Scientist: The target is a DUF1795 domain-containing protein from Oscillospiraceae.

Target sequence: MIGGNYMLQFAGGRFSAHGVSFTMPDGFYLHDEMFHPFALCCLSPNQRVYITVEIAPDGREVLSGLQALFEENPSLHPASVVRPITVNATRGYDVLYDCNNISYYQARLRFAGGQIVTCIAQCEQQSGMDLRENTAVQALLHTIRAE

Starting minibinder: ERLSLSELIRLINENRGKVDFVLEIRPDDDDDDDDDYDPDYDYYRLRLTARIGGRLYTAVARIRIRRPR

Co-folded model of the target and the binder:
């Protein structure tokens, strides 16, 4: 819950909030129907890949938060184990999962200041796309940094 | 000048590389006789302000988000 004013800024080609910034992948554009107060939703030019990024100022420990996701949402079906990851020396966890006909990839990174960045990518399941290895998803993850 | 949120996002997308913007979000907890208030949701007011070609554009919208567990 936002306890006061929250500000997501876009300047110099970067999105920033809570002292963390990132860039949208090349060619992606903002999705006007999925605007969320803590999240940027962007879409690939061919409309096959959605990426949502949330920057939270704090939150639950990342591993337990991802495990709770499946406990709280039985319709989500894990397609991988929840695995530790490191992106530019920042630690977190990721997971692949499915719901109905949609494939999802989620990565959560915890920064030293306590911020948690959640990146969720999705596509049609029948596409057979491996979202964890998707070039745009990985490019976005590697742009996330503390300011 | 005031636009709808969808109109302003479209302008931002059409002018990528030439735009700066700020999205401001605050709680919009209106308890005064709000017939459609749902206690399972948190309500927010969004203001999107963008500078495009030297002009400022603003869009305001209200949204609701189901409360987390």
């Amino acid at each position: 819950m936002i306890g006061g004013n929250y500000m997501l800024q876009f300047a110099g080609g970067r999105f920033s909030a809570h002292g963390v910034s990132f860039t949208m992948p090349d060619g992606f554009y903002l999705h006007d129907e999925m605007f969320h107060p803590f999240a940027l939703c962007c879409l690939s030019p061919n409309q096959r890949v959605y990426i949502t990024v949330e920057i939270a100022p704090d939150g639950r420990e990342v591993l337990s938060g991802l495990q709770a996701l499946f406990e709280e949402n039985p319709s989500l079906h894990p397609a991988s184990v929840v695995r530790p990851i490191t992106v530019n020396a920042t630690r977190g966890y990721d997971v692949l999962y499915d719901c109905n006909n949609i494939s999802y990839y989620q990565a959560r990174l915890r920064f030293a200041g306590g911020q948690i960045v959640t990146c969720i990518a999705q596509c049609e399941q029948q596409s057979g796309m491996d979202l964890r290895e998707n070039t745009a998803v990985q490019a976005l993850l590697h742009t996330i940094r503390a300011e | 000048e005031r636009l709808s949120l969808s109109e302003l996002i479209r302008l931002i997308n059409e002018n990528r590389g030439k735009v700066d913007f700020v999205l401001e979000i605050r709680p919009d907890d209106d308890d005064d006789d709000d017939d459609d208030y749902d206690p399972d949701y948190d309500y927010y007011r969004l203001r999107l302000t963008a500078r495009i070609g030297g002009r400022l554009y603003t869009a305001v919208a209200r949204i609701r988000i189901r409360r987390p567990r």

Colleague: Every structure and every effect on binding here comes from computation rather than measurement.

Scientist: What does Phe21Ser do, in the binder's first strand?

Colleague: Predicted affinity is far lower. Phe21 makes a backbone hydrogen bond with target Phe10, and its ring lies against target Phe10, Phe15 and Leu30. With serine, the model cannot place the binder reliably. A small polar side chain probably leaves that hydrophobic patch uncovered.

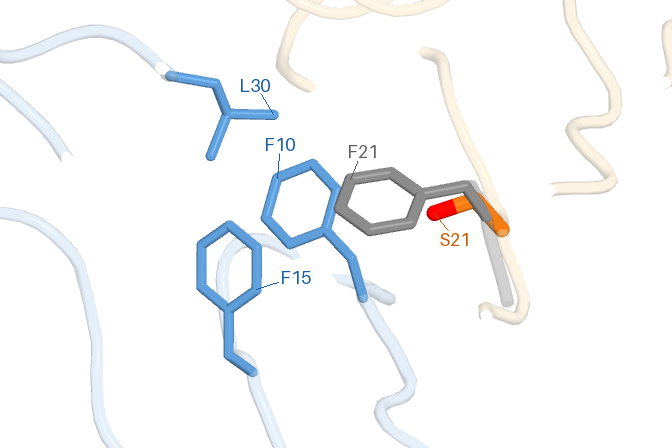
Phe21Ser beside target Phe10, Phe15 and Leu30, with the old side chain gray, the new one orange and target residues blue. Here and below, any dashes link polar atoms that lie close in one sampled model; the discussion ignores those that don't recur across predictions.

Scientist: And Ser6Ala, Arg16Val and Ile25Thr together?

Colleague: That mutant ranks higher and becomes the current lead. Helix position 6 grazes target Asp32 either way, while loop position 16 gives up a hydrogen bond to the backbone of target Phe28. In the first strand, Thr25 keeps the backbone bond to target Tyr6 and the contact with Pro37, but no longer rests against Tyr6. Binder Tyr44 gains target Phe38, and binder Leu23 loses its side-chain contact with target Leu8. No single change can take the credit.

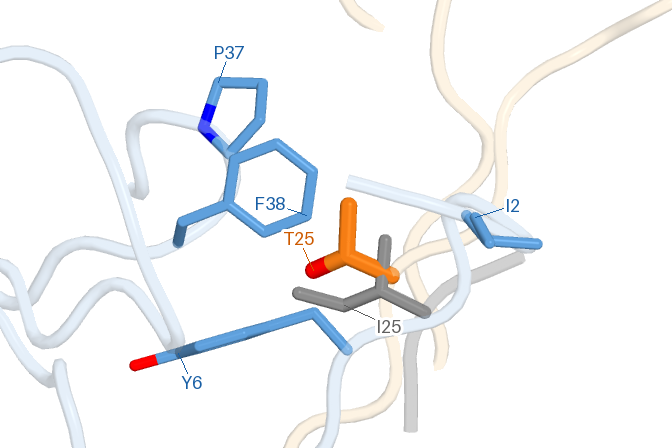
Ile25Thr with target Ile2, Tyr6, Pro37 and Phe38.

Scientist: Building on that, what about Pro39Glu?

Colleague: Predicted affinity is essentially unchanged, so the current lead stays. Neither residue at this binder loop position makes lasting contact with the target, so the new charge apparently has no partner there.

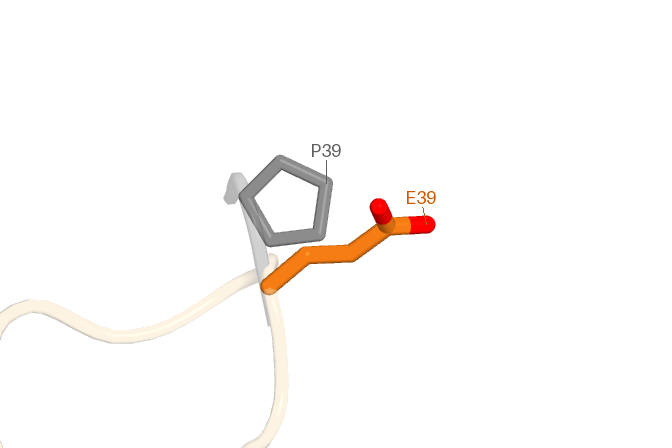
Pro39Glu, with no target residue near enough to draw.

Scientist: How do Phe21Ala, Glu24Ser and Arg26Leu fare, all in the first strand?

Colleague: The mutant is far less likely to bind, by the model. Ala21 keeps the backbone bond to target Phe10 but loses all the ring's contacts. Ser24 only brushes target Met7, which glutamate lay against, and Leu26 lets go of target Asn5. Given the serine result, the missing ring is a likely cause, though the other changes may contribute.

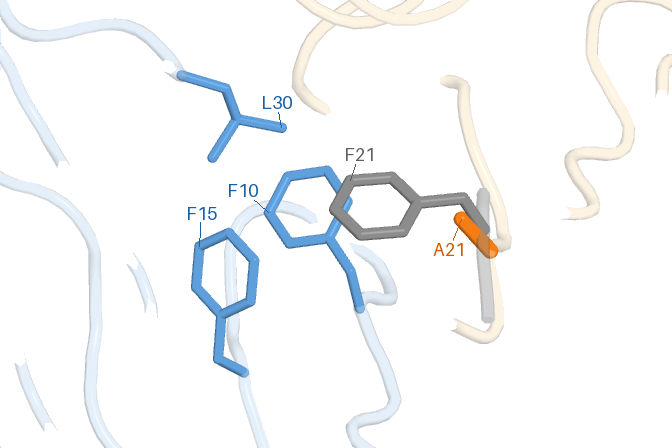
Phe21Ala with target Phe10, Phe15 and Leu30.

Scientist: What about Phe21Ile alone?

Colleague: It ranks far lower. Isoleucine still hydrogen-bonds through its backbone to target Phe10 and touches that ring, but misses target Phe15 and Leu30. Binder Asp20 also loses target Ala11. Being hydrophobic seems insufficient: a shorter, branched side chain lacks the reach of a flat ring.

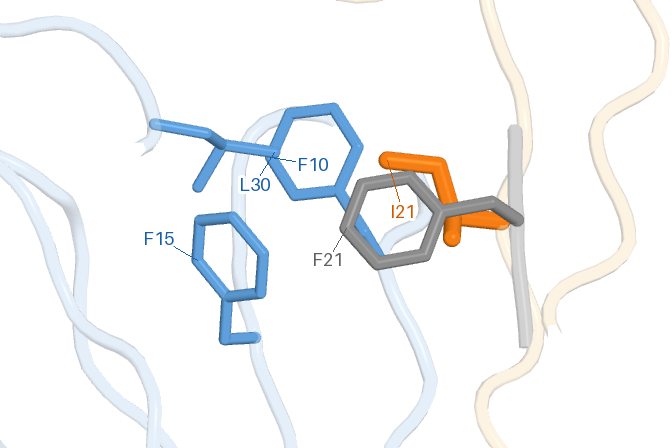
Phe21Ile with target Phe10, Phe15 and Leu30.

Scientist: What happens with Leu5Trp, Leu48Met and Pro68Ala?

Colleague: The ranking is about level, and they are not kept. On the binder's helix, Trp5 settles against target Phe35, which leucine only skims in the current lead, and binder Leu23 regains target Leu8. Position 48, in the second strand, and loop position 68 have no stable target contact before or after. The added contacts bring no net predicted gain.

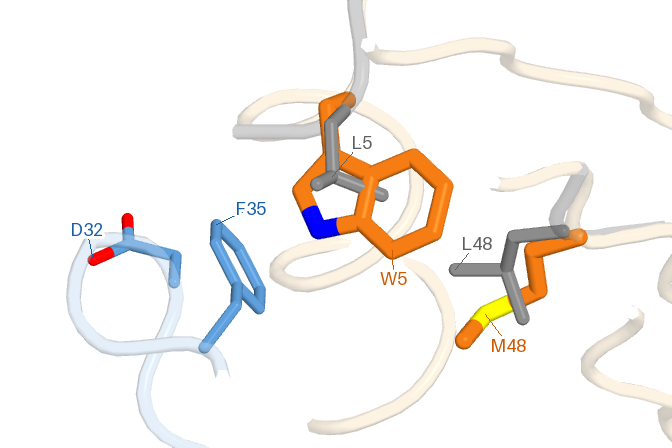
Leu5Trp and Leu48Met, with target Asp32 and Phe35.

Scientist: And Asp20Leu, Phe21Trp and Thr25Tyr, along the first strand?

Colleague: Predicted affinity is much lower. Leu20 still meets target Ala11, and Trp21 retains phenylalanine's partners. Tyr25 stays against target Pro37 but loses the backbone bond to target Tyr6, while binder Val22 and Pro27 lose target Met7 and Gly4. The bulkier residues may pry the paired strands apart, but their effects cannot be separated.

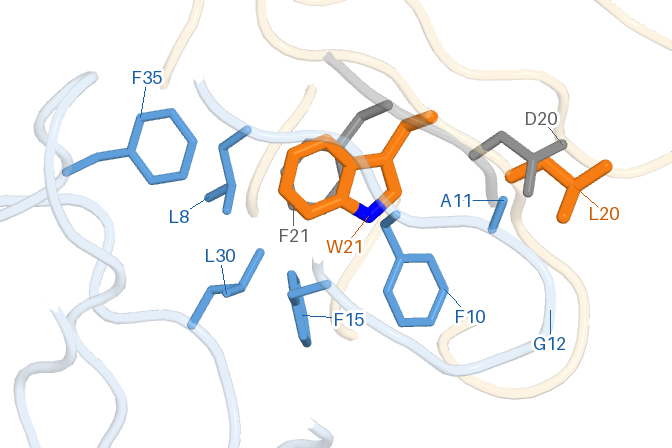
Phe21Trp and Asp20Leu among target Leu8, Phe10, Ala11, Gly12, Phe15, Leu30 and Phe35.

Scientist: What does Lys18Asn do?

Colleague: By the model, this mutant is more likely to bind, and it becomes the current lead. Neither side chain holds a target contact from this binder loop, yet binder Phe21 and Leu23 now reach target Leu40. Asparagine may favor a loop shape that seats the following strand better, though that is only an inference.

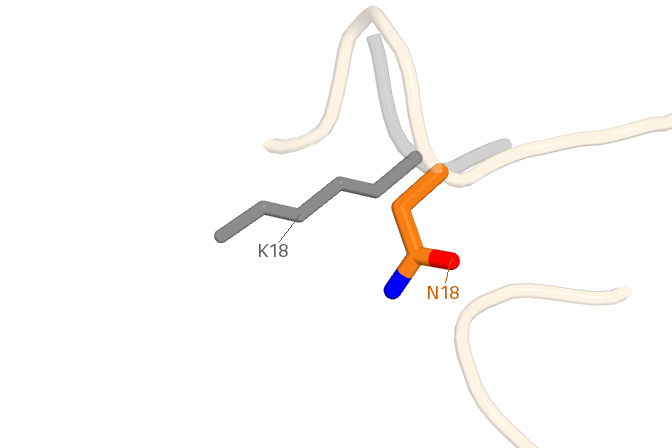
Lys18Asn, with no target residue within drawing range.

Scientist: How about Ala6Pro, Leu23Gly and Arg26Ala?

Colleague: They rank lower. Pro6 loses target Asp32, and neighboring binder Leu5 loses target Phe35. Gly23 keeps its backbone bond to target Leu8 but has no side chain to reach Leu40. Position 26 is marginal either way. Proline can disturb a helix and glycine can loosen a strand, so either could be responsible.

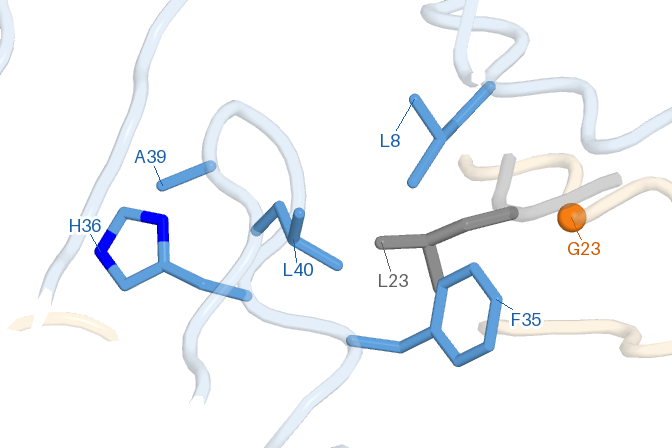
Leu23Gly with target Leu8, Phe35, His36, Ala39 and Leu40.

Scientist: What comes of Ile12Asn, Asp20Ile and Arg69Tyr?

Colleague: Predicted affinity falls steeply, and the model finds no dependable binding arrangement. In the current lead, Ile12 on the helix grazes target Leu30, Asp20 lies against target Ala11, and the terminal Arg69 brushes target Glu72. These modest contacts don't explain so large a drop. Polar Asn12 might unsettle the binder's own fold, but it is not tested alone.

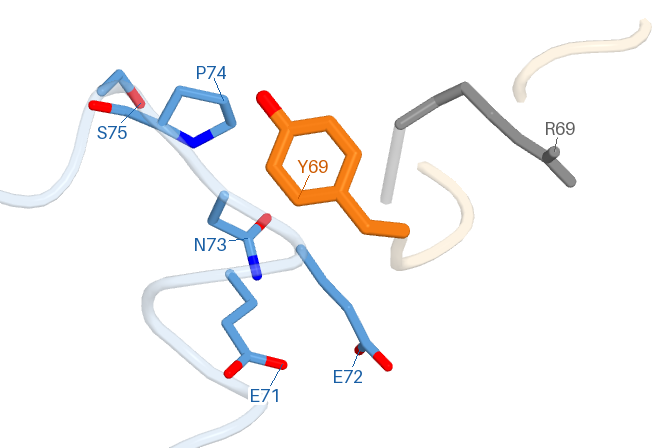
Arg69Tyr, laid onto the earlier design's pose, near target Glu71, Glu72, Asn73, Pro74 and Ser75.

Scientist: And Ala6Ser, Asn13Ser and Pro27Lys?

Colleague: This mutant ranks far below the current lead. From the helix, Asn13 lies against target Tyr29 and Leu30 and hydrogen-bonds to the Leu30 backbone; serine keeps only a faint touch on Leu30. Ser6 loses target Asp32, Lys27 on the first strand loses target Gly4, and the contacts with target Leu40 disappear. The lost hydrogen bond is one plausible cause among several.

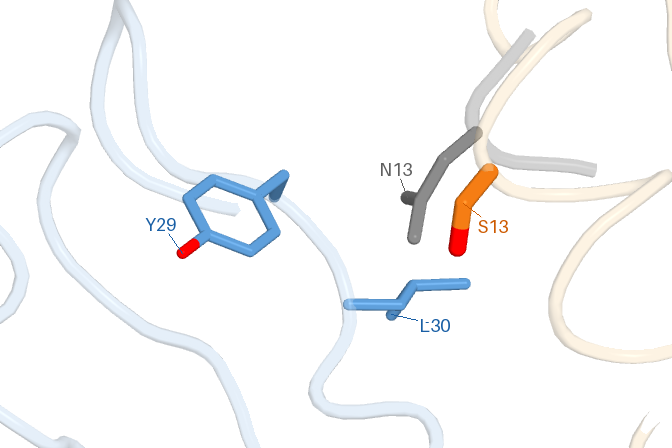
Asn13Ser with target Tyr29 and Leu30.

Scientist: What about Tyr44Val, in the second strand?

Colleague: Predicted affinity is lower. Tyrosine spans target Pro37 and Phe38, whereas valine reaches only Pro37. Binder Leu23 and Leu46 gain target Phe35, but the contacts with target Leu40 and His36 go. The long aromatic side chain probably helps position the binder against this target loop.

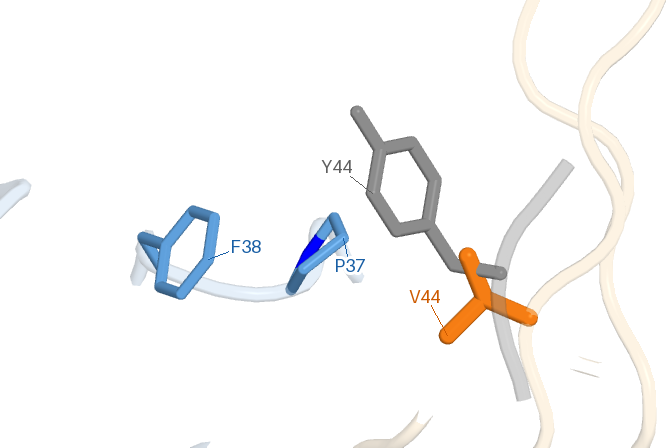
Tyr44Val with target Pro37 and Phe38.

Scientist: How do Gly17Asp, Asp31Ala and Ile65Val turn out?

Colleague: The mutant ranks higher and is now the current lead. Binder loop positions 17 and 31 form no lasting target contact before or after, and Val65, in the third strand, rests on target Pro37 just as isoleucine did. The contacts don't explain the gain, and it belongs to the changes as a group.

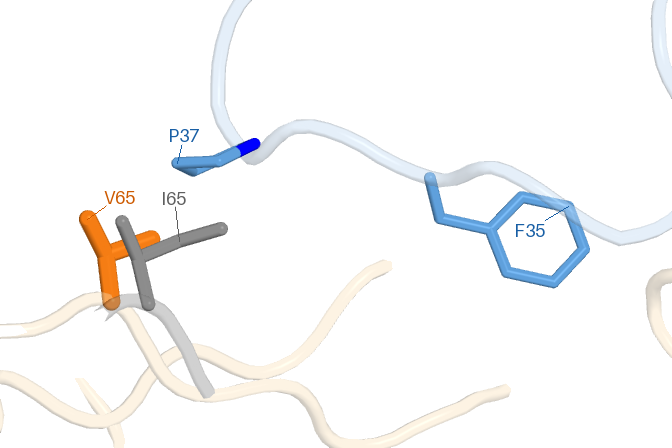
Ile65Val with target Phe35 and Pro37.

Scientist: What does Phe21Tyr do?

Colleague: It makes binding far less likely, by the model. Tyrosine keeps the backbone bond and the contacts with target Phe10, Phe15 and Leu30, losing only target Leu40. It differs by just a hydroxyl, so the likely trouble is fitting that polar group into a snug hydrophobic pocket.

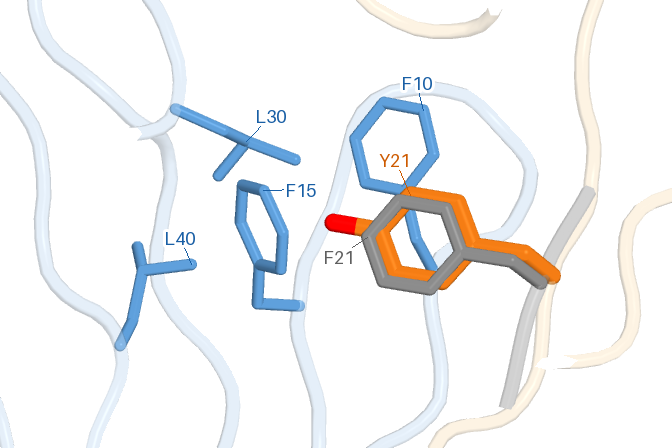
Phe21Tyr with target Phe10, Phe15, Leu30 and Leu40.

Scientist: And Val19Asn, in the first strand?

Colleague: That ranks lower. Both residues touch target Phe10, but with asparagine, binder Phe21 and Leu23 lose target Leu40, and binder Leu46 loses target Pro37. Valine favors strands and suits an aromatic neighbor, so a polar replacement may shift how the whole sheet sits.

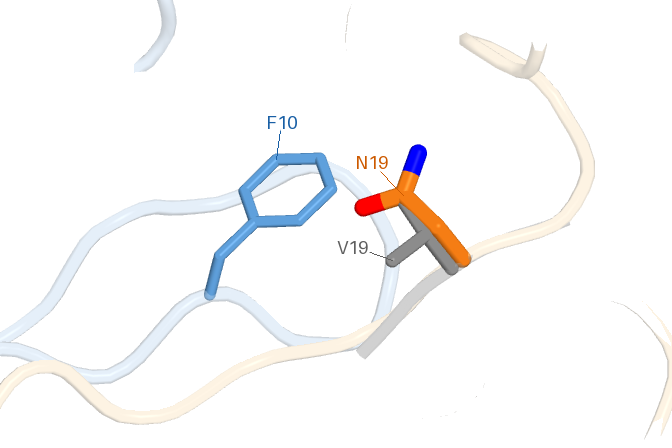
Val19Asn with target Phe10.

Scientist: What about Leu5Trp, Phe21Trp and Arg26Thr?

Colleague: Predicted affinity is far below the current lead's. Trp5 and Thr26 keep target Phe35 and Asn5, respectively, and Trp21 adds target Leu8 to phenylalanine's partners. However, binder Ala6 and Arg10 lose target Asp32, including Arg10's salt bridge. Extra bulk may displace the helix. Trp5 appeared in a neutral mutant and Trp21 only in much poorer ones, which points toward Trp21 without isolating it.

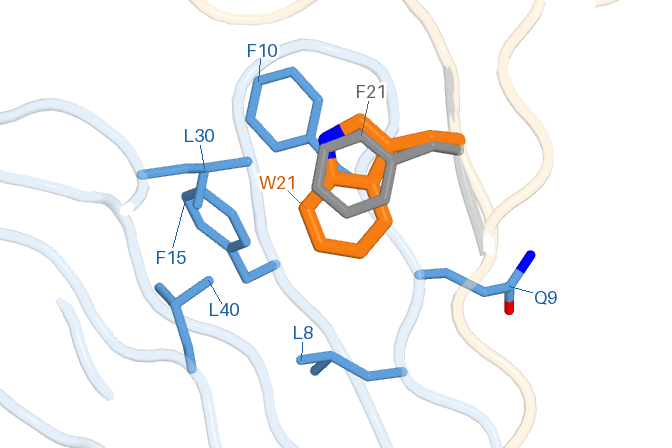
Phe21Trp among target Leu8, Gln9, Phe10, Phe15, Leu30 and Leu40.

Scientist: How does Asn13Thr fare?

Colleague: It ranks much lower. Like serine, threonine only grazes target Leu30, losing the hydrogen bond to its backbone and the contact with target Tyr29. Along the helix, binder Leu5, Ala6 and Ile9 lose target Phe35, Asp32 and Leu30, respectively, and new contacts elsewhere don't compensate. Asparagine's amide seems to anchor the helix at a distance that shorter hydroxyl side chains cannot span.

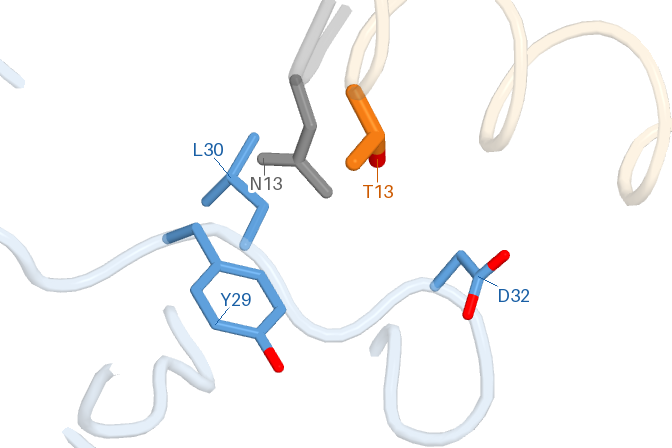
Asn13Thr with target Tyr29, Leu30 and Asp32.

Scientist: And Asp20Glu, Glu24Met and Tyr44Phe?

Colleague: The model makes this mutant less likely to bind. Glu20 keeps target Ala11, and Phe44 still covers target Pro37 and Phe38, but Met24 has only a light touch on target Met7, where glutamate sat firmly. Binder Ala6 loses target Asp32, and the contacts with target Leu40 vanish. Even conservative changes may shift the fit, though which matters here is unclear.

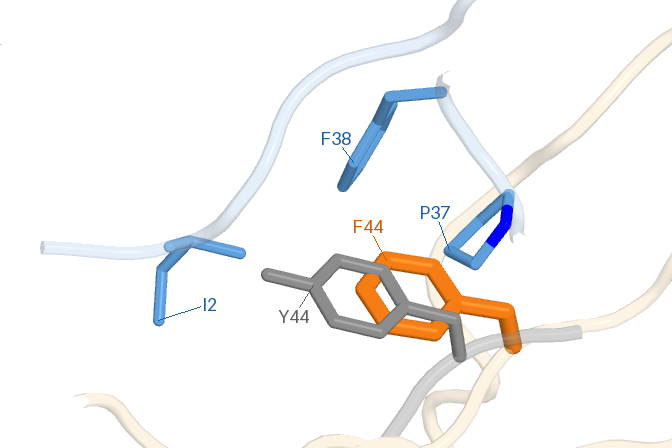
Tyr44Phe with target Ile2, Pro37 and Phe38.

Scientist: Which design is best overall?

Colleague: The current lead, carrying Ser6Ala, Arg16Val, Gly17Asp, Lys18Asn, Ile25Thr, Asp31Ala and Ile65Val. It ranks far above the start, with a confidently predicted interface.

Final sequence: ERLSLAELIRLINENVDNVDFVLETRPDDDADDDDDYDPDYDYYRLRLTARIGGRLYTAVARIRVRRPR

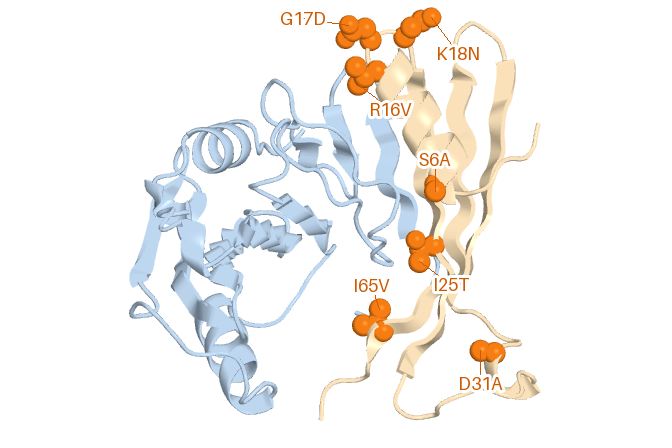
The whole final complex, with the target pale blue, the binder pale orange and the side chains that differ from the start as orange spheres.

Scientist: So what does this target want from a binder?

Colleague: The predictions favor a strand paired with the target's own, through backbone bonds from binder positions 21, 23 and 25 to target Phe10, Leu8 and Tyr6. Position 21 wants phenylalanine, nestled among target Phe10, Phe15, Leu30 and Leu40. Serine, isoleucine and tyrosine each rank far lower alone, as do the mutants containing alanine or tryptophan there. Hydrophobic Val19 and Leu23 flank that ring.

On the helix, the model favors Asn13 bonding to the backbone of target Leu30, with Leu5 and Ile9 against target Phe35 and Arg10 forming a salt bridge to target Asp32. Around target Pro37 and Phe38, it prefers tyrosine to valine at binder position 44, supported by Thr25, Leu46, Ile63 and Val65.

Binder loops are worth varying, since every improved mutant includes a change at positions 16 to 18. The predictions argue against resizing position 21 or making it polar, shortening Asn13, putting asparagine at 19, and assuming that more contacts mean tighter binding.